Researcher: The target is a GNAT family acetyltransferase from Bacillota: MSTMKVKITNTITENQKIAVAKLFYEAFTKKFSTLWLFAKNEAQAIAVLCECINYEKGLYAISENNILGFIGLETGDGLFVNFKFSTLTEVFGFLGATWRFIAYGIYRLLHNNRIDQEVHIDPIVVSIQARGMGVGTQLLNATIDFARSIDRKCLFLEVVDTNPEAQKLYKRIGFSVITVEDTRLFTSNAGFYKVIHMKKFLAI

The starting binder is this nanobody: QLQLVESGGGLVQAGGSMRLSCAASRNIKSFELGWHRQAPGKQRELVAKIVPRVTYIADSVKGRFTISRDNTKNTVYLQMNSLKVEDTAVYYCAAFDWRSDSDYWGQGTQVTVSS

Modelled complex:
């Protein structure tokens, strides 16, 4: 018996902001440690994420005030996560903030995703406790509705080669593989070797 | 080292309000700050925290308690409204230093809510 009432919403409470940041870190612990922030621990990552997530650019799956998953949506008017130098300084000190800010800037330049007629999904996260409950499907369906409401023609996302279950879900929703990028030189320390770029073209 | 000193506790009637203060011995700008409480016969529980400016309030006190920080005075506050007898506990100020991965705790202040 695993039936739960799940609500998809674009608004969350102050308490839920910390839960979203924690869930984000848990889903991408290796990337936050070795690629995005070089965070030494969960506390550093949560402190940065709490301040630097643009929560209005997300959709959230909620049951009984608990965050079961979320999706970050980028439509060209700002990023879901935007690391602020002032926050990095508070968490890492001035010197630590400086090199992390430069490293992240270089990462963003290498992965420059100019979005004109598309909605970029980054990230999509489902909590371990909510897996198998259709939360990922509900988040993606809500994103399709959102994209149509703002007259966008396409959704796109990236998935790593080591996550075949996510790929299966995206294919089931109607995403197709567009390209496969070999990133081994830059990402093997984070535990993956290829980035799979997928798009779903919206009818009408 | 960081020293934390709580103040503002005492006796209050149910339905009343009280403000706890926690003075730090040095700059708290780079710290996660929080309040915990321990009622008689119970385990210590988190009441509220602030990270670095986003707040968490425990469900048991949601809508009644508020946490804030004043970095210029090196002080963190817990505003407690609509107090209930079950809020009776020793309240502890806590700080976590993101840079050194170290916790610091105050000695606690008693809050007693009479019916």

Numbering is sequential along each chain, with no antibody scheme. How does the binder sit?

Modeller: Every structure and outcome here is computed rather than measured. In CDR2, binder Val51, Pro52 and Val54 cover a helical patch that includes target Ile18, Ala47 and Cys50, while binder Arg53 pairs with target Glu51 and Glu90. In CDR3, binder Phe96 and Trp98 rest against target Ala43, and binder Arg99 reaches target Thr89.

Researcher: Taking that as the baseline, does R99E give better affinity?

Modeller: No, predicted affinity is poorer. Binder Arg99 hydrogen-bonds to the backbone of target Thr89, and with glutamate no reliable pose emerges. Glutamate's side chain cannot donate that bond, which may explain the loss.

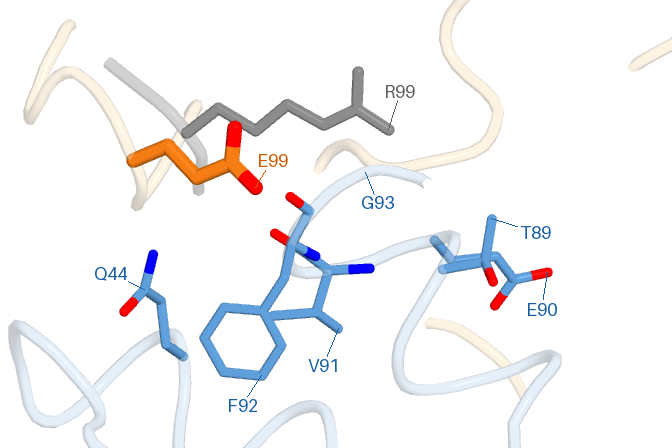
R99E overlaid on the baseline pose near target Thr89 and Glu90, with the old side chain gray, the new one orange and target residues blue. The close-ups each come from a single predicted structure, whose polar contacts are dashed; only those that persist from model to model count as bonds in the text.

Researcher: Would you expect V54I, T55I, R99V and D101T together to destabilise the complex?

Modeller: Yes, it is predicted to be less stable. Binder Val54 nestles against target Lys17, Ile18 and Cys50, whereas binder Thr55 and Asp101 only graze the surface. The variant cannot be placed reliably. Losing arginine's hydrogen bond may contribute, but this round cannot apportion blame.

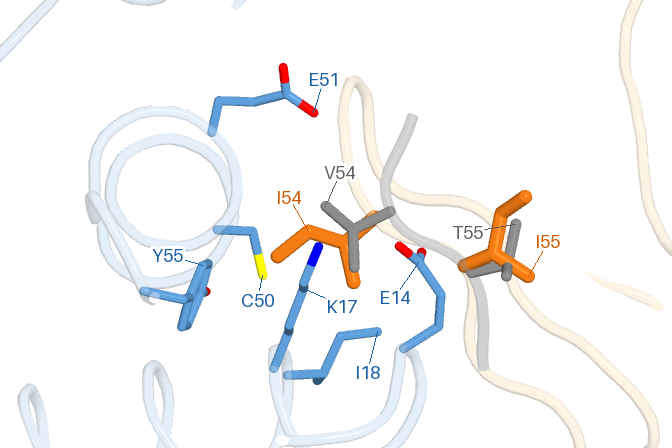
V54I and T55I overlaid on the baseline pose near target Glu14, Ile18 and Cys50.

Researcher: Is complex formation favoured or disfavoured by S30H, T55S, R99T and D101S?

Modeller: Disfavoured, by prediction, and the pose is uncertain. Binder Ser30, in CDR1, merely brushes target Glu90. Of the replaced residues only Arg99 has a substantial contact, making its removal a plausible cause.

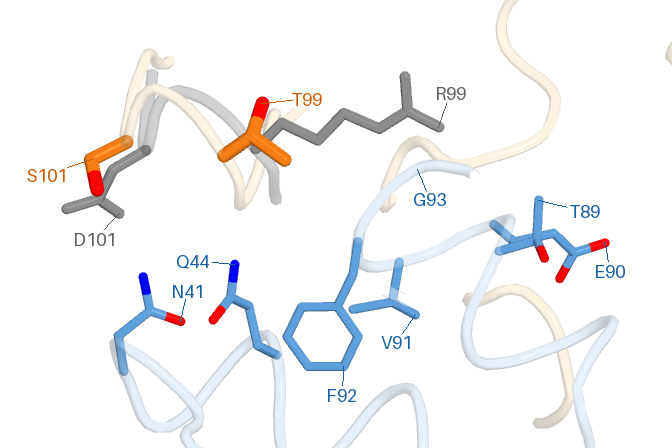
R99T and D101S overlaid on the baseline pose near target Asn41 and Thr89.

Researcher: Is W98H tolerated without loss of affinity?

Modeller: No, modelled affinity drops. Binder Trp98 lies against target Ala43, Ala47 and Val91, and its backbone bonds to target Gln44. Histidine yields no dependable pose, perhaps because it is too polar for that hydrophobic patch.

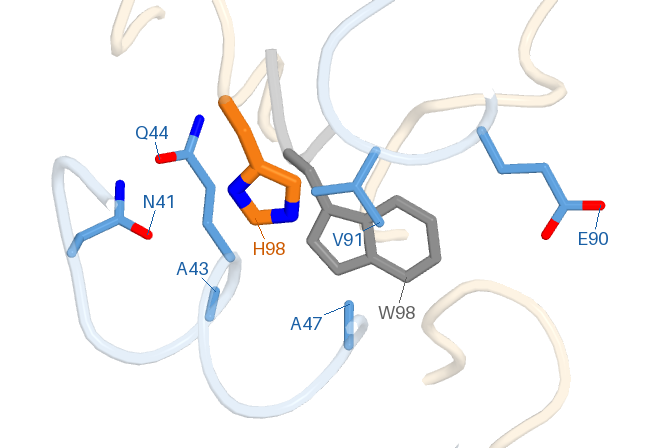
W98H beside target Ala43, Gln44, Ala47 and Val91.

Researcher: Does R99V alone improve on the baseline's affinity?

Modeller: No, computed affinity is poorer, with the binding geometry unresolved. Valine's short, nonpolar side chain cannot replace the hydrogen bond to target Thr89.

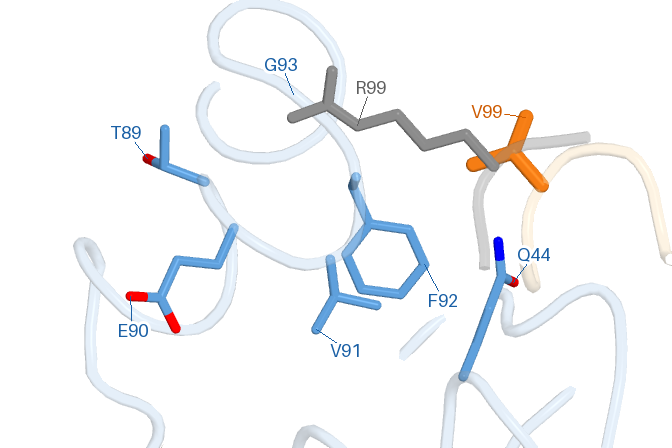
R99V overlaid on the baseline pose near target Thr89 and Phe92.

Researcher: Would you expect I57N to destabilise the complex?

Modeller: Yes, lower stability is expected, and no clear pose emerges. Binder Ile57, in CDR2, bonds to target Asn15 through its own backbone. Asparagine could do likewise, so the contacts do not explain this result.

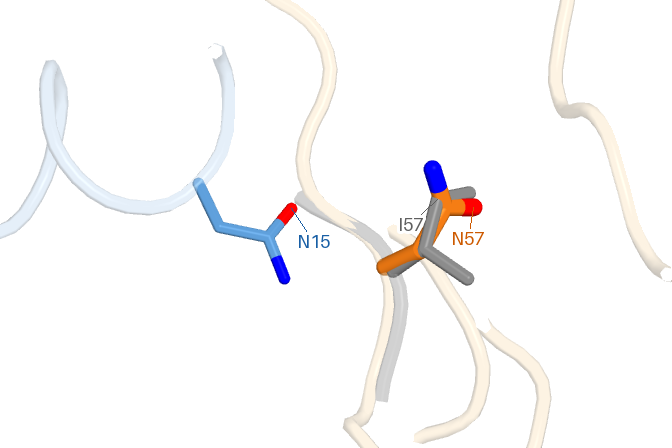
I57N overlaid on the baseline pose near target Asn15.

Researcher: Does Y56D favour or disfavour complex formation?

Modeller: Formation is predicted to be disfavoured. Binder Tyr56 leans on target Asn15, and the aspartate variant has no trustworthy placement. Trading a broad ring for a small charged group may cost useful packing.

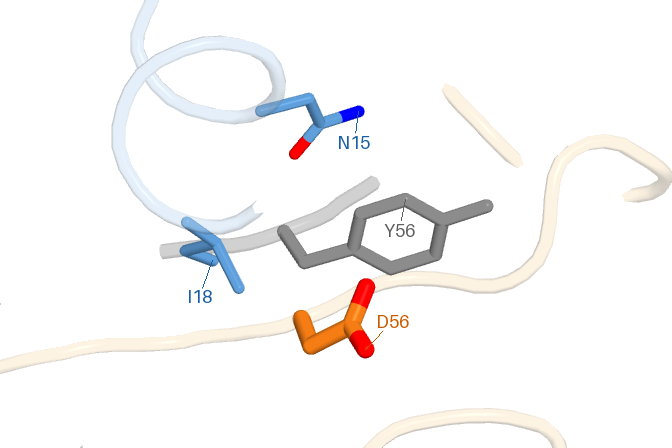
Y56D beside target Asn15 and Ile18.

Researcher: Are P52S, V54Y, Y56D and R99Q tolerated together?

Modeller: Yes, with predicted affinity about unchanged, so the baseline stays. Binder Ser52 hydrogen-bonds to target Glu51, binder Tyr54 bonds to the backbone of target Cys50, and binder Asp56 touches target Ile18. Binder Gln99 meets target Phe92 and bonds to the backbone of target Glu90. Hydrogen bonds also appear to target Asn15 and Asn41, but binder Arg53 loses contacts, including its salt bridge to target Glu90. Since Y56D alone hurts, its companions apparently compensate.

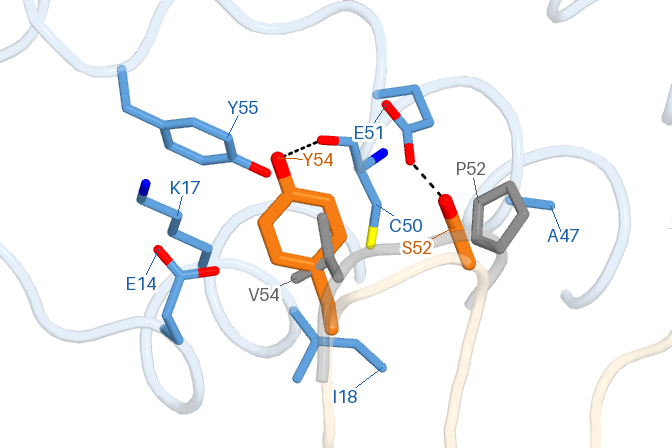
V54Y and P52S beside target Lys17, Cys50 and Glu51.

Researcher: Does R53D give better affinity?

Modeller: No, predicted affinity is poorer. Binder Arg53 forms salt bridges with target Glu51 and Glu90. Aspartate would probably repel both, although its pose is too uncertain to show this.

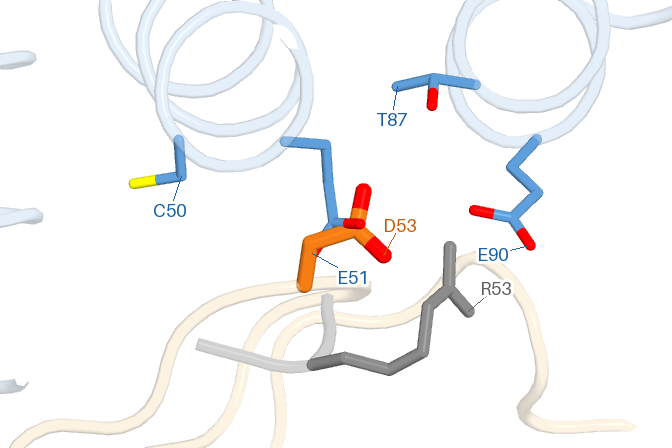
R53D overlaid on the baseline pose near target Glu51 and Glu90.

Researcher: Would R99M destabilise the complex?

Modeller: Yes, according to the prediction, which offers no firm pose. Methionine is long and flexible like arginine but cannot donate a bond to target Thr89, suggesting that reach alone is insufficient.

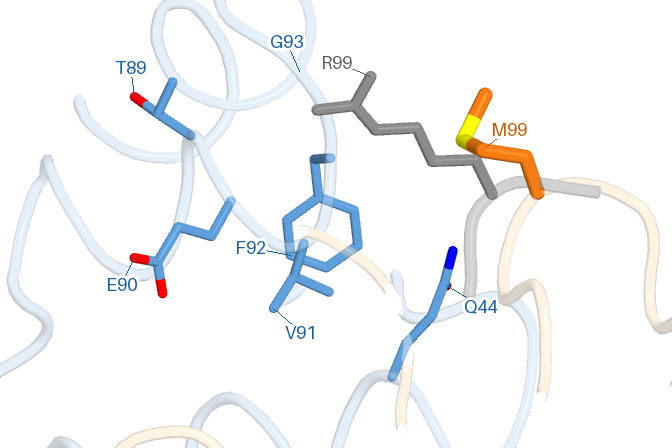
R99M overlaid on the baseline pose near target Thr89 and Glu90.

Researcher: Is formation favoured or disfavoured by P52S alone?

Modeller: Favoured in the model, so this becomes the baseline. Binder Pro52 sits against target Ala47 and Glu51, whereas serine hydrogen-bonds to that glutamate. Binder Arg53 loses its backbone bond there, but binder Val51 gains target Ile46, and binder Trp98 and Arg99 both reach target Glu90. A small polar residue may let the loop settle better than rigid proline does.

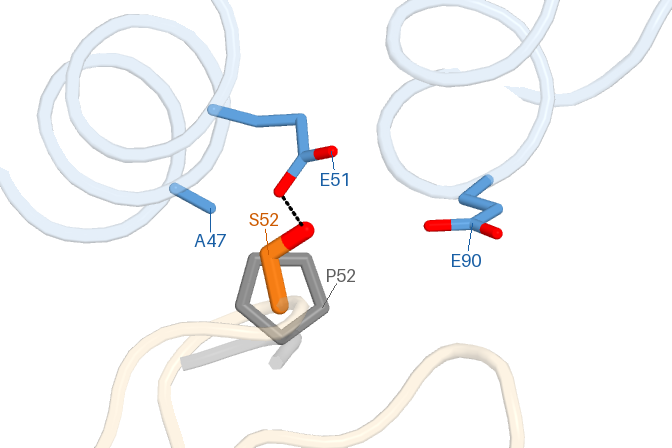
P52S beside target Ala47, Glu51 and Glu90.

Researcher: Are V54L, T55N, I57V and D101E tolerated without loss of affinity?

Modeller: Yes, and predicted affinity even improves, so all four join the baseline. Binder Leu54 keeps valine's contacts and adds target Tyr55. The backbone of binder Asn55 gains a bond to target Glu14, while that of binder Val57 retains the bond to target Asn15. Binder Glu101 presses against and hydrogen-bonds to target Asn41, which aspartate hardly reaches. Binder Ser52 also switches its bond from target Glu51 to the backbone of target Ala47. Longer side chains at binder positions 54 and 101 may help, but no single change can take the credit.

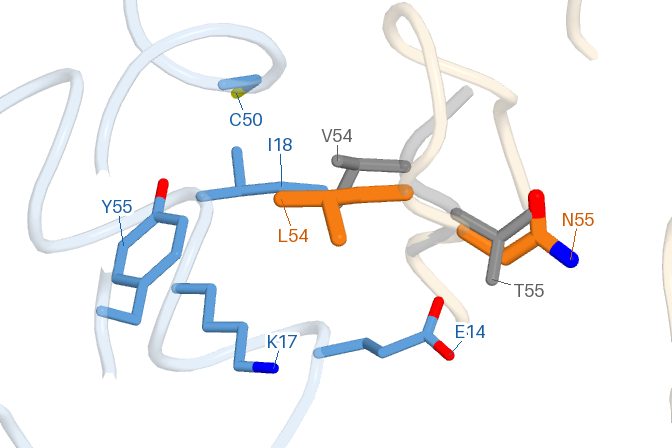
V54L and T55N beside target Glu14, Ile18, Cys50 and Tyr55.

Researcher: Does W98L give better affinity than this baseline has?

Modeller: Yes, computed affinity is better, and the change is kept. Binder Leu98 preserves the contacts with target Ala43 and Ala47 and the backbone bond to target Gln44. It gives up target Val91 but now also packs against that glutamine, while binder Arg53 loses a regained backbone bond to target Glu51. A compact hydrophobic side chain seems to suit this helix better than bulky tryptophan or polar histidine.

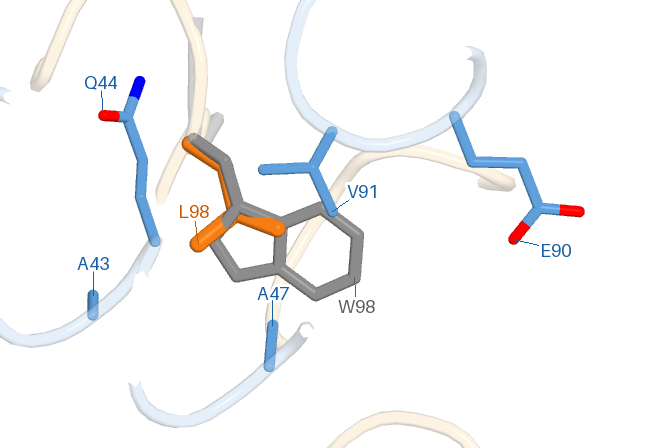
W98L beside target Ala43, Gln44 and Ala47.

Researcher: Would you expect V51D, Y56L, L98D and R99H to destabilise the complex?

Modeller: Yes, predicted stability falls sharply, and no credible pose remains. Binder Val51 contacts target Ile18, Ile46 and Cys50, and binder Leu98 covers target Ala43 and Ala47. Burying aspartates on both nonpolar patches is probably costly, though losing binder Tyr56 and Arg99 may contribute too.

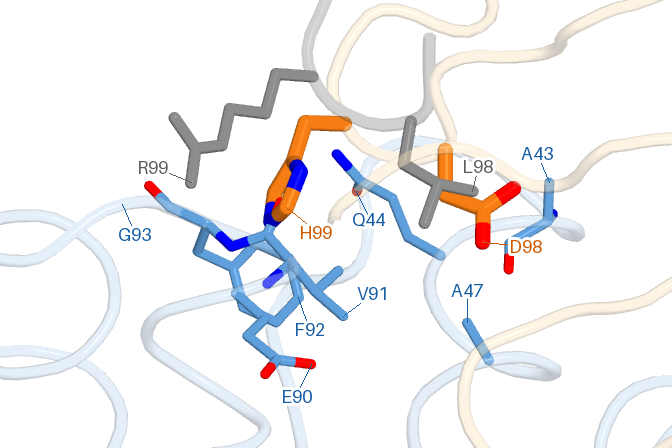
R99H and L98D overlaid on the baseline pose near target Ala43, Ala47 and Glu90.

Researcher: Is formation favoured or disfavoured by N55T?

Modeller: Neither, as predicted binding is about equal, and the baseline keeps Asn55. Both residues bond to target Glu14 through their backbone. Threonine adds a side-chain bond to it without evident benefit, perhaps because water competes for that interaction.

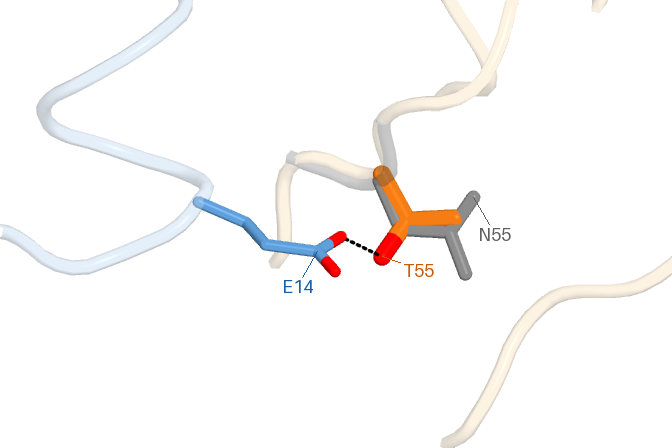
N55T beside target Glu14.

Researcher: Is R99L tolerated without loss of affinity?

Modeller: No, modelled affinity falls. Binder Arg99 now bonds to the backbones of target Thr89 and Glu90, whereas leucine rests against target Phe92. That hydrophobic contact apparently cannot repay the lost bonds.

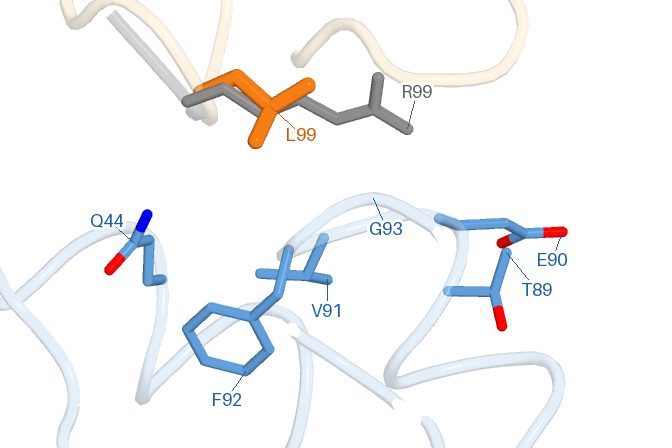
R99L beside target Thr89, Glu90 and Phe92.

Researcher: Do N55T, V57Y, R99Q and E101D together give better affinity?

Modeller: No, predicted affinity is poorer. Binder Thr55 and Tyr57 keep the backbone bonds to target Glu14 and Asn15. Binder Gln99 bonds to target Glu90 and touches target Phe92 but loses target Thr89, while binder Asp101 bonds to target Asn41 without glutamate's packing. Binder Ser52 and Arg53 also lose bonds to the target's backbone, though the arginine gains a salt bridge to target Glu51. N55T alone is neutral, so suspicion falls on the other changes.

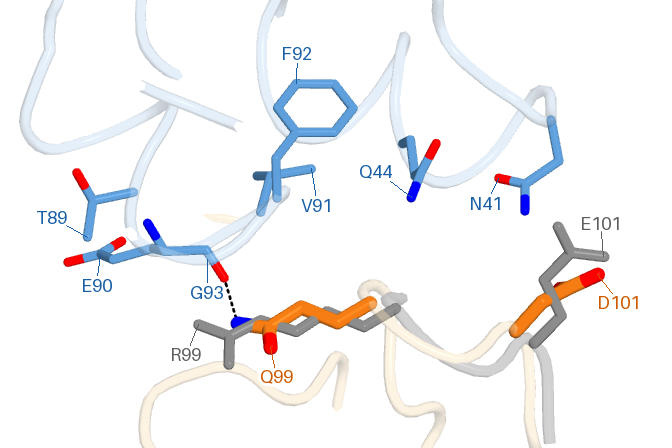
R99Q and E101D beside target Asn41, Thr89, Glu90 and Phe92.

Researcher: Which design ranks best overall?

Modeller: The one carrying P52S, V54L, T55N, I57V, W98L and D101E, which has a confidently modelled interface and far better predicted binding than the start: QLQLVESGGGLVQAGGSMRLSCAASRNIKSFELGWHRQAPGKQRELVAKIVSRLNYVADSVKGRFTISRDNTKNTVYLQMNSLKVEDTAVYYCAAFDLRSESDYWGQGTQVTVSS

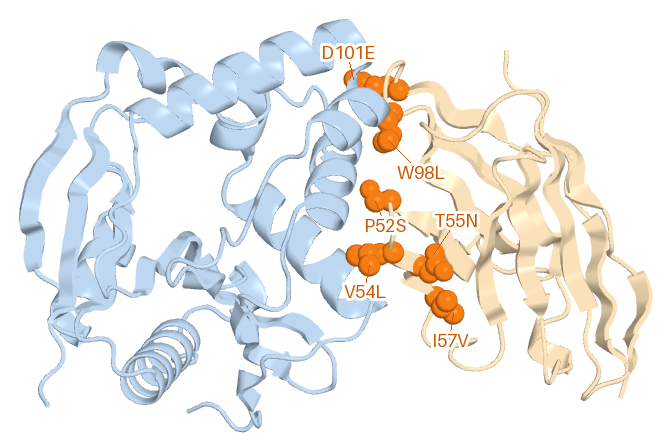
The whole final complex, with the target pale blue, the binder pale orange and side chains that differ from the start as orange spheres.

Researcher: What does this target want from a binder?

Modeller: The predictions favour aliphatic side chains on its helices: binder Val51 and Leu54 around target Ile18 and Cys50, and binder Leu98, alongside Phe96, at target Ala43. In CDR2 they also favour a small hydrogen-bonding Ser52, a positive Arg53 and an aromatic Tyr56. Binder positions 55 and 57 bond through their backbones, although the side chain still matters at 57.

In CDR3, the preference is for Arg99, a long donor that reaches the backbones of target Thr89 and Glu90. Binder Glu101 appears to suit target Asn41, though its support, like that for binder Leu54, comes only from combined changes. The predictions argue against replacing binder Arg99, putting aspartate at 53 or 56 or asparagine at 57, and placing polar or charged side chains on the hydrophobic patches.